# Lecture notes: an antibody for the helical face of PilF

The site poses a problem of mixed chemistry. It is a surface of packed helices with a few loops, where acidic side chains, basic side chains, amides and small greasy patches sit close together. A binder needs charge in some places, hydrogen bonding in others and apolar or aromatic surface in between. The target is the Tfp pilus assembly protein PilF from Mucilaginibacter lappiensis, possibly one domain of it, and the binder is an antibody Fv with a heavy and a light chain. All structures here are computed, and so is the direction of every affinity change; no measurement has confirmed them. Residues are numbered sequentially along each chain, not by an antibody scheme.

Target sequence: MFNNDSTTNIQNIKNDVESGQYDYNKGTQQMNSRNFPEAEKHFLEALKYKDHLSKETYVNTLVNLGICCVNQEKPDQAKEYWQQAADLGDKDAANNLKVLNERLKHK

Starting design: VH: EVQLVESGGGLVQPGKSLKLSCEASGFLNRNDIMHWVRQAPGRGLESVAYIYVDGSQIKYADAVKGRFTVSRDNAKNLLFLQMNILKSEDTAMYYCARESLLLFYWGQGTMVTVSS VL: DIQMTQSPSSLPASLGDRVTINCQASQDVGKFLNWYQQKPGKAPKLLIYYANNLADGVPSRFSGSGSGRDSSFTISSLESEDIGSYYCQQWKSSLWTFGPGTKLEIK

Structure prediction before any mutation:
């Protein structure tokens, strides 16, 4: 009887890194712990692989980057990420922009 | 325009169960957070639990862990609080609240009384 | 958990007085702090969000200031309808925590 679970896990991690999925997953884990600076670092790293991410994951990365920015008191950067996601058709990002523009008037 | 309506409160005996519902109107973002907050008569506000609309996170206050379960039906915009093994100290007005970025909405509450 | 304290716990004041309520967090909450008014038998009503922003429909005599661990709430000129309890609330962490409340009464 053989066990190849560790080999399978290594290959799954490698595939996730090369696609940006590893850093996306780490970003969501950090966001779940409300560690927004660390989550932002991981989501930015995932963006380097945008050509390999699914459209859904890419848009979610942008939305989550905006959340990280708001929670770090960086609303202008959040608007930039949410505008990109809204341009790609994300309704949550469009709503987030509306809320920020109405509730926080900066610059 | 956003409204939250709680229901399901009532008088129950210690050790029994009760399920609260909260119906949300309006658009809910996947990153919105739904909260249960309670207030014992004459006391302050105390968080009970929260759940992200997308289901990615659920947390409970220590006083209710293992006894209460929060859940959602996203298709119907419903939030639930299943309360098991109720104790007299769970007697409170239970509020449903929605956190959406800088927006904070509260329902009017449903009263739960745990008494013999 | 982030513990919140408030002072004073009870505040008798005269009409027209300037009223200040202080809130202190056990950890840095940045600007993720709200102020609520609660009338007996009613749900909390949001007055101030994100430390210093006035909620829709709230009179301009209400204001908030501060960030990090120390925040304050001010009524510039007390009116009779301002009687009630006031709570600060942090929303930096996963679970909200509230100050113990300040009961504002007209002398």
């Amino acid at each position: 009887m053989f066990n190849n679970d560790s080999t399978t896990n290594i290959q799954n991690i490698k595939n996730d890194v090369e696609s940006g999925q590893y850093d996306y997953n780490k970003g969501t884990q950090q966001m779940n712990s409300r560690n927004f600076p660390e989550a932002e670092k991981h989501f930015l790293e995932a963006l380097k692989y945008k050509d390999h991410l699914s459209k859904e994951t890419y848009v979610n990365t942008l939305v989550n980057l905006g959340i990280c920015c708001v929670n770090q008191e960086k609303p202008d950067q959040a608007k930039e990420y949410w505008q990109q996601a809204a341009d790609l058709g994300d309704k949550d990002a469009a709503n987030n922009l509306k809320v920020l523009n109405e509730r926080l008037k900066h610059k | 325009e956003v409204q939250l309506v709680e229901s399901g409160g009532g008088l129950v005996q210690p050790g029994k169960s009760l399920k609260l519902s909260c119906e949300a109107s309006g658009f809910l973002n996947r990153n919105d957070i739904m909260h249960w907050v309670r207030q014992a008569p004459g006391r302050g506000l105390e968080s009970v639990a929260y759940i992200y609309v997308d289901g990615s996170q659920i947390k409970y206050a220590d006083a209710v862990k293992g006894r209460f379960t929060v859940s959602r039906d996203n298709a119907k915009n419903l939030l639930f609080l299943q309360m098991n093994i109720l104790k007299s100290e769970d007697t409170a007005m239970y509020y449903c609240a929605r956190e959406s970025l800088l927006l904070f909405y509260w329902g009017q509450g449903t009263m739960v009384t745990v008494s013999s | 958990d982030i513990q919140m304290t408030q002072s004073p716990s009870s505040l008798p004041a005269s009409l027209g007085d300037r009223v200040t309520i202080n809130c202190q967090a056990s950890q840095d909450v940045g600007k993720f702090l709200n102020w609520y008014q609660q009338k007996p038998g009613k749900a909390p009503k949001l007055l101030i969000y994100y430390a210093n922003n006035l909620a829709d429909g709230v009179p301009s005599r209400f204001s908030g200031s501060g960030s990090g661990r120390d925040s304050s709430f001010t009524i510039s000129s007390l009116e009779s309808e301002d009687i009630g309890s006031y709570y600060c609330q942090q929303w930096k962490s996963s679970l909200w925590t509230f100050g113990p409340g300040t009961k504002l009464e007209i002398k």

In the starting model, CDR-H1 of the heavy chain covers the target's acidic and amide-rich stretch. Heavy Arg30 forms salt bridges with target Asp90 and Asp92, and heavy Phe27 and Asn29 sit beside it. Heavy Leu101 and Leu103, in CDR-H3, lie against target Trp82, Asn96, Val99 and Arg103. The light chain reaches target Arg34, Glu73 and Arg103. This design is the first current lead.

Step 1. Two light-chain mutations come together: Y49W, in the framework, and K92W, in CDR-L3. Tyr49 rests on target Arg103, while Lys92 only grazes target Arg34. The pair ranks worse than the current lead, so the starting design stays. Neither new tryptophan gets a dependable placement in the model, so the contacts offer no explanation, and the two effects cannot be separated.

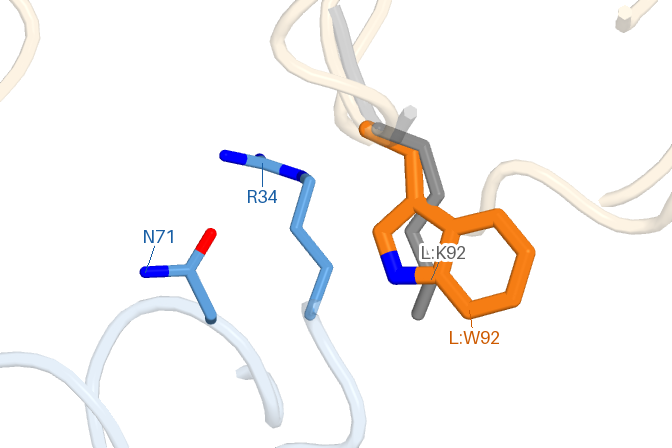
Light K92W laid onto the earlier design's pose, near target Arg34 and Asn71, with the old side chain gray, the new one orange and the target's residues blue. Throughout, dashed lines are the polar contacts of just the one model drawn; some don't hold up in repeat predictions, and the text doesn't count them.

Step 2. The mutation is heavy L102F, in CDR-H3. Leu102 makes only slight contact with target Arg103. This change is expected to reduce affinity, and the starting design remains the lead. Phe102 has no reliable position in the model, so the reason stays open; the larger ring may simply be hard to accommodate.

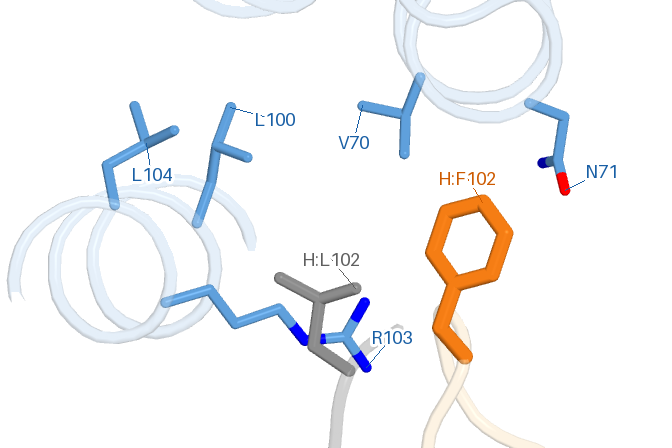
Heavy L102F, with target Val70, Asn71, Leu100, Arg103 and Leu104.

Step 3. Light F32W enlarges an aromatic residue in CDR-L1. Phe32 brushes target Asn71 and does little else at the interface. The mutation is expected to hurt, and the lead does not change. Trp32 cannot be placed with confidence either, so its contacts do not account for the result.

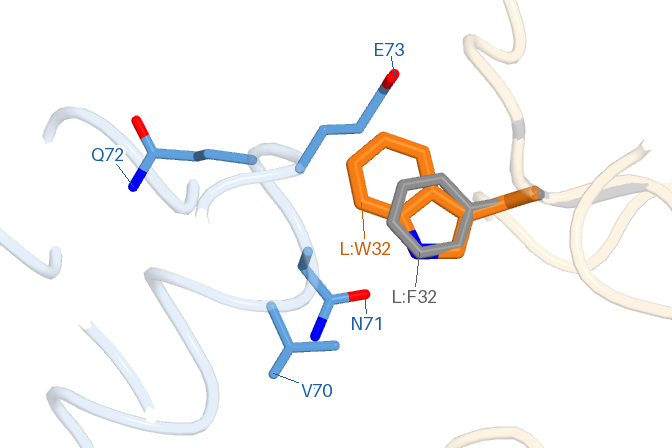
Light F32W laid onto the earlier design's pose, with target Val70, Asn71, Gln72 and Glu73.

Step 4. Light Y50R replaces an aromatic residue in CDR-L2 with a basic one. Tyr50 lies against target Glu73. The mutation is expected to enhance affinity by a large margin, and the design carrying it becomes the current lead. Arg50 keeps the contact with Glu73 and adds a salt bridge to it. Light Lys92 also gains a hydrogen bond to target Asn35, while heavy Leu103 loses its contact with target Arg103. The likely reason is charge: a basic side chain now faces an acidic one.

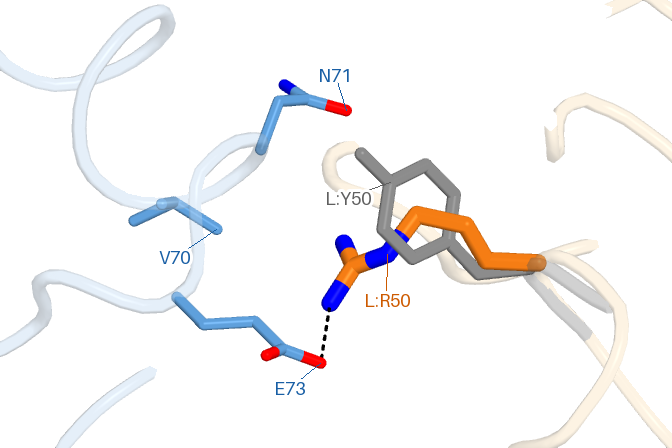
Light Y50R, the old binder laid onto the new pose, with target Val70, Asn71 and Glu73.

Step 5. Light F32V returns to CDR-L1, this time with a smaller side chain. In the current lead, Phe32 rests on target Arg34 and Phe36. The variant ranks worse, and the lead carrying Y50R is kept. Val32 still touches Arg34 but no longer reaches Phe36. Valine is smaller and not aromatic, so it probably covers less of this patch.

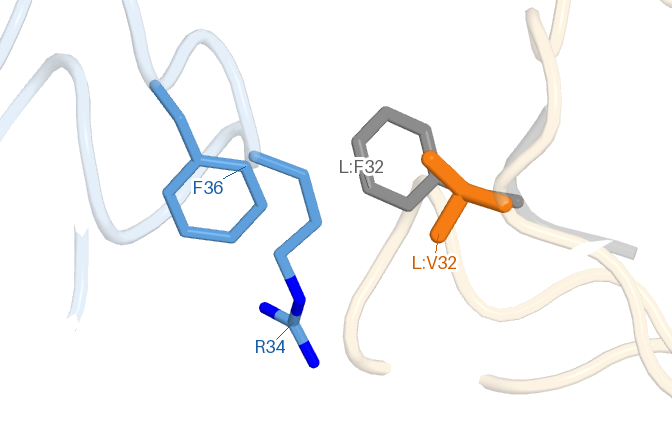
Light F32V, with target Arg34 and Phe36.

Step 6. Heavy L102K puts a positive charge into CDR-H3. Leu102 now sits against target Val70. A large loss of affinity is expected, and the lead stands. Lys102 turns up beside target Asn32 instead, and the whole pose shifts. Heavy Phe27 loses target Lys91, and heavy Leu101 loses both its packing on target Asn96 and its backbone hydrogen bond to target Arg103. A charged side chain is probably a poor substitute for leucine beside a valine.

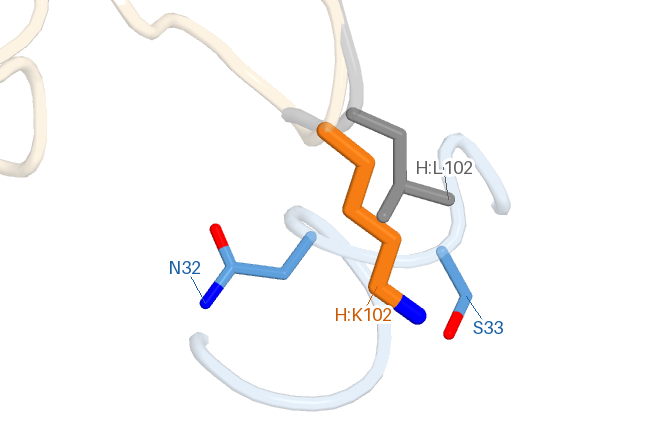
Heavy L102K, the old binder laid onto the new pose, with target Asn32 and Ser33.

Step 7. Heavy R30K exchanges one basic residue for another in CDR-H1. Arg30 hydrogen-bonds to target Asn60, forms salt bridges with target Asp90 and Asp92, and adds a backbone hydrogen bond to Asp92. The swap is expected to reduce affinity, so Arg30 stays in the lead. Lys30 keeps the side-chain contacts, but the backbone hydrogen bond is gone. Charge alone therefore does not seem to be enough; arginine's larger polar group may serve this acidic pair better.

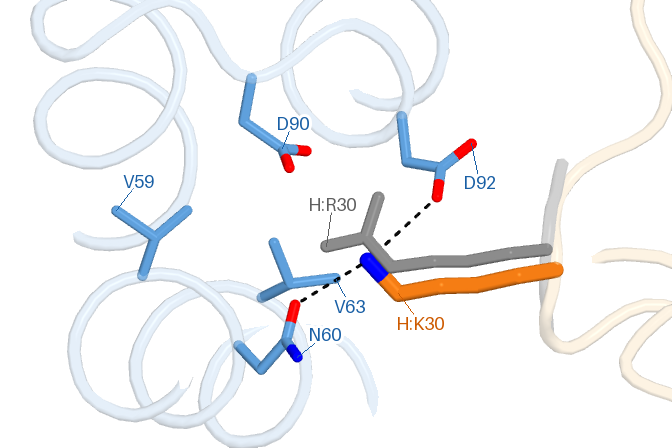
Heavy R30K, with target Val59, Asn60, Val63, Asp90 and Asp92.

Step 8. Light K92W is now tried alone. In the current lead, the Lys92 side chain hydrogen-bonds to the backbone of target Ser33 and to target Asn35, and it lies along target Arg34. The mutation ranks far worse, and Lys92 is retained. Trp92 still covers Arg34 and makes a backbone hydrogen bond to it, but both side-chain hydrogen bonds disappear. Tryptophan's bulk probably cannot replace the polar reach of lysine here.

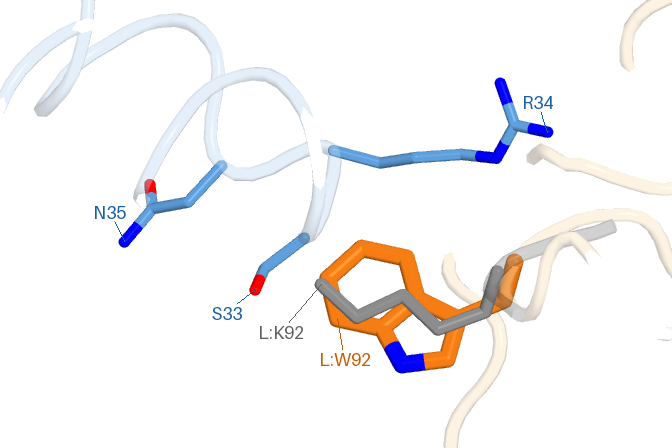
Light K92W, with target Ser33, Arg34 and Asn35.

Step 9. Light S94D places an acid in CDR-L3. Ser94 hydrogen-bonds to target Arg34. Although an acid near an arginine looks sensible on paper, this one is expected to hurt, and the lead is unchanged. Asp94 settles into no lasting contact with the target, while heavy Tyr52 gains a hydrogen bond to target Asn32. The lost bond to Arg34 is the likely cause: opposite charge helps only if the two groups meet.

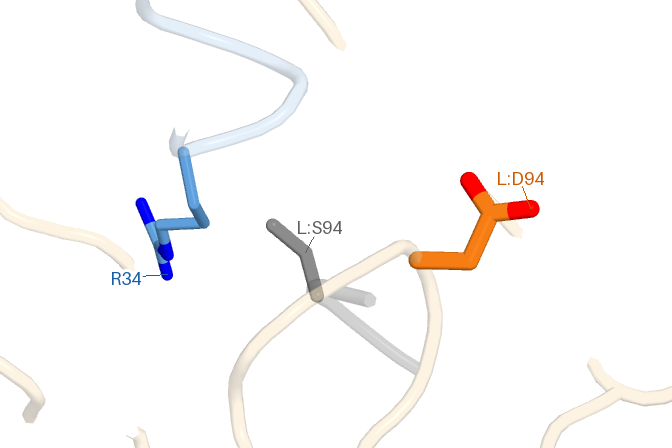
Light S94D, with target Arg34.

Step 10. Heavy N29S shortens a polar side chain in CDR-H1. Asn29 touches target Asp92 and hydrogen-bonds to target Asn95 and Asn96. The variant ranks worse than the current lead, which carries on as before. Ser29 keeps only the contact with Asp92. Elsewhere, heavy Leu103 regains target Arg103, but light Ser94 loses its hydrogen bond to target Arg34. Serine is probably too small to serve both asparagines.

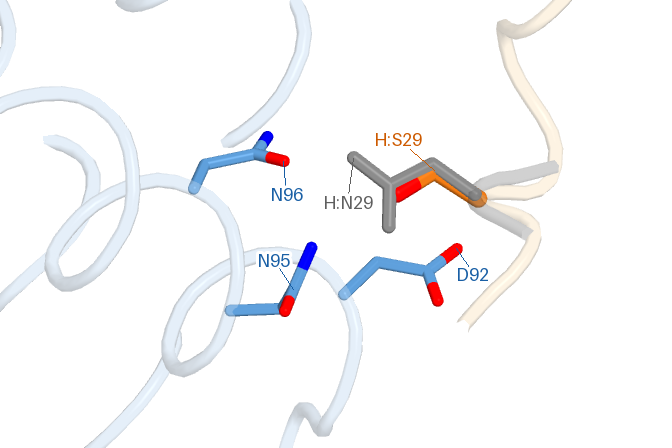
Heavy N29S, with target Asp92, Asn95 and Asn96.

Step 11. Heavy I33Q brings a polar side chain to the end of CDR-H1. Ile33 has only marginal contact with target Arg34. Affinity is expected to fall sharply, and the lead holds. Gln33 grazes Arg34 just as Ile33 did. Heavy Leu103 gains target Arg103, and light Ser94 loses its hydrogen bond to Arg34. These modest changes do not explain so large a drop.

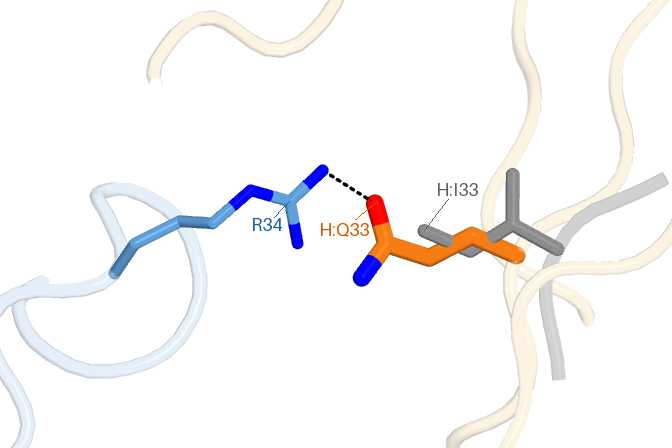
Heavy I33Q, with target Arg34.

Step 12. Heavy I33M tests an apolar replacement at the same position, where Ile33 again does little more than graze target Arg34. This mutation too ranks far worse, and Ile33 remains in the lead. Met33 touches Arg34 no more firmly. Heavy Tyr50 gains a hydrogen bond to target Asn32, while light Ser94 again loses its bond to Arg34. Since a polar and an apolar substitute both fail, polarity is not the whole story, and the contacts leave the cause unclear.

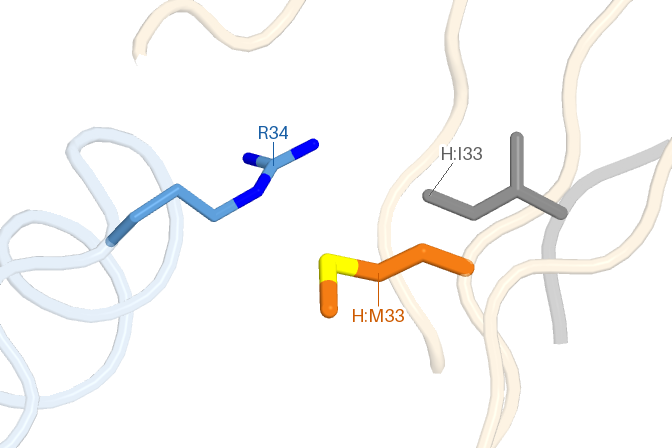
Heavy I33M, with target Arg34.

Step 13. Heavy L103W puts a large aromatic residue in CDR-H3. Leu103 just skims target Val99 and Arg103. The mutation is expected to help, and the lead now carries light Y50R and heavy L103W. Trp103 lies firmly against both Val99 and Arg103. Heavy Leu101 gains target Ile67 but gives up its backbone hydrogen bond to Arg103. The broader aromatic surface probably covers this mixed patch better.

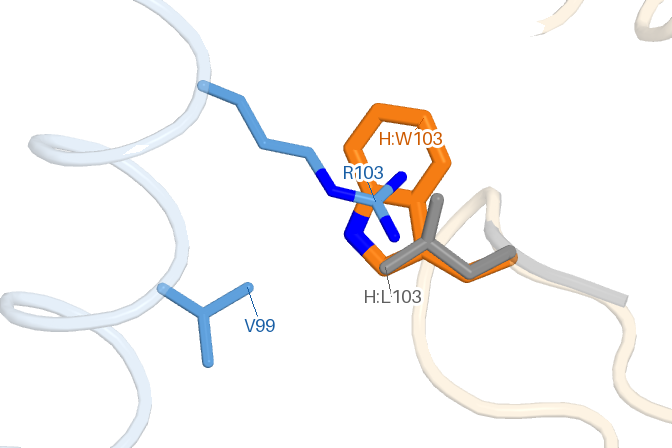
Heavy L103W, with target Val99 and Arg103.

Step 14. Light D56N removes a negative charge from CDR-L2. Asp56 makes light contact with target Arg103. Predicted affinity is about the same, so the mutation is not adopted. Asn56 rests more fully on Arg103, yet this brings no net gain, perhaps because the amide gives up a charge that suits arginine.

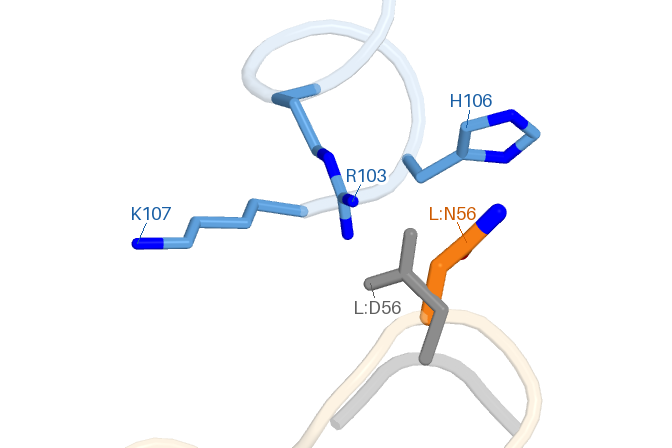
Light D56N, with target Arg103, His106 and Lys107.

Step 15. Two heavy-chain mutations arrive together: Y52H, in CDR-H2, and L102Y, in CDR-H3. Tyr52 grazes target Asn32 and Arg34, and Leu102 sits against target Val70. The pair is expected to reduce affinity strongly, and the lead is kept. His52 touches only Asn32, Tyr102 still meets Val70, and light Ser94 loses its hydrogen bond to Arg34. Weaker coverage around Arg34 may contribute, but the two mutations cannot be judged separately.

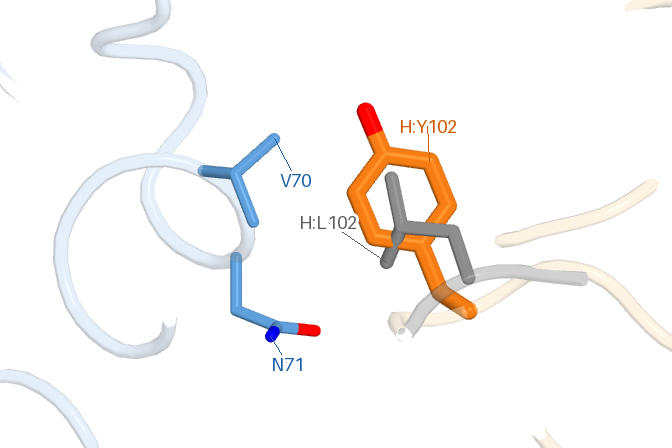
Heavy L102Y, with target Val70 and Asn71.

Step 16. Two neighbors in CDR-H1 change at once: heavy F27H and heavy L28I. Phe27 lies over target Lys91, Asp92 and Asn95, while Leu28 has slight contact with Asp92. The double mutant ranks better and becomes the current lead. His27 keeps Lys91 and Asn95 and hydrogen-bonds to Asp92; Ile28 grazes Asp92 as Leu28 did. Heavy Asn31 also gains a hydrogen bond to target Asn64. A polar ring beside an aspartate is a plausible reason, but the pair was never split, so neither mutation earns the credit alone.

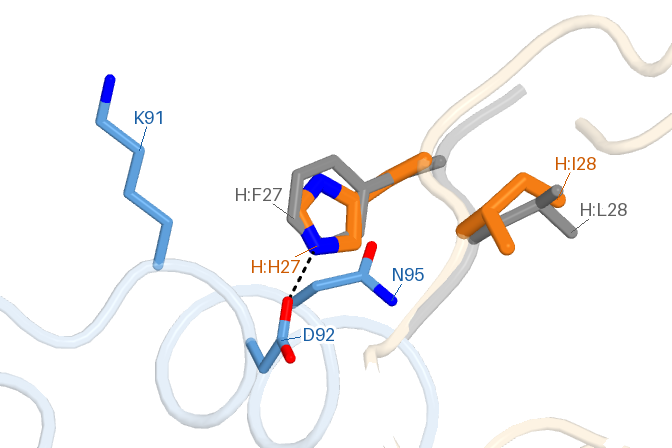
Heavy F27H and L28I, with target Lys91, Asp92 and Asn95.

The overall best is therefore the design with light Y50R and heavy L103W, F27H and L28I. It is predicted to bind far better than the starting design, with a confidently modelled interface.

Final design: VH: EVQLVESGGGLVQPGKSLKLSCEASGHINRNDIMHWVRQAPGRGLESVAYIYVDGSQIKYADAVKGRFTVSRDNAKNLLFLQMNILKSEDTAMYYCARESLLWFYWGQGTMVTVSS VL: DIQMTQSPSSLPASLGDRVTINCQASQDVGKFLNWYQQKPGKAPKLLIYRANNLADGVPSRFSGSGSGRDSSFTISSLESEDIGSYYCQQWKSSLWTFGPGTKLEIK

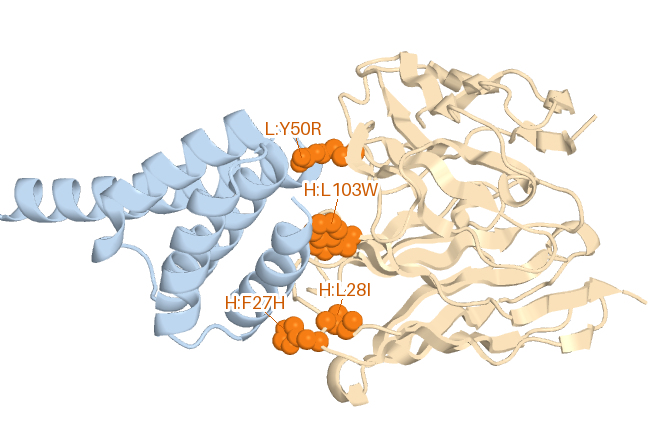
The whole final complex, target pale blue and binder pale orange, with the side chains that differ from the start as orange spheres.

What does this target want from a binder? The predictions favor matching each part of the surface with its own chemistry. At target Asp90 and Asp92, heavy position 30 calls for arginine, and even lysine ranks worse. Next to it, heavy position 29 needs an amide that can hydrogen-bond to Asn95 and Asn96. Histidine at heavy 27 looks promising beside Asp92, though it was tested only together with isoleucine at 28. At Glu73, light position 50 favors arginine over tyrosine.

Around Arg34, the light chain does best with phenylalanine at 32, lysine at 92 and serine at 94. Here the predictions disfavor a larger or smaller residue at 32, tryptophan at 92 and an acid at 94. At Val99 and Arg103, heavy position 103 favors a broad aromatic, tryptophan over leucine. Heavy 102 is best left as leucine: phenylalanine and lysine each rank worse there, while tyrosine was seen only alongside another change. Heavy 33 is best left as isoleucine, even though its contacts do not show why. That is a useful caution: a residue that hardly touches the target can still matter to the predicted outcome.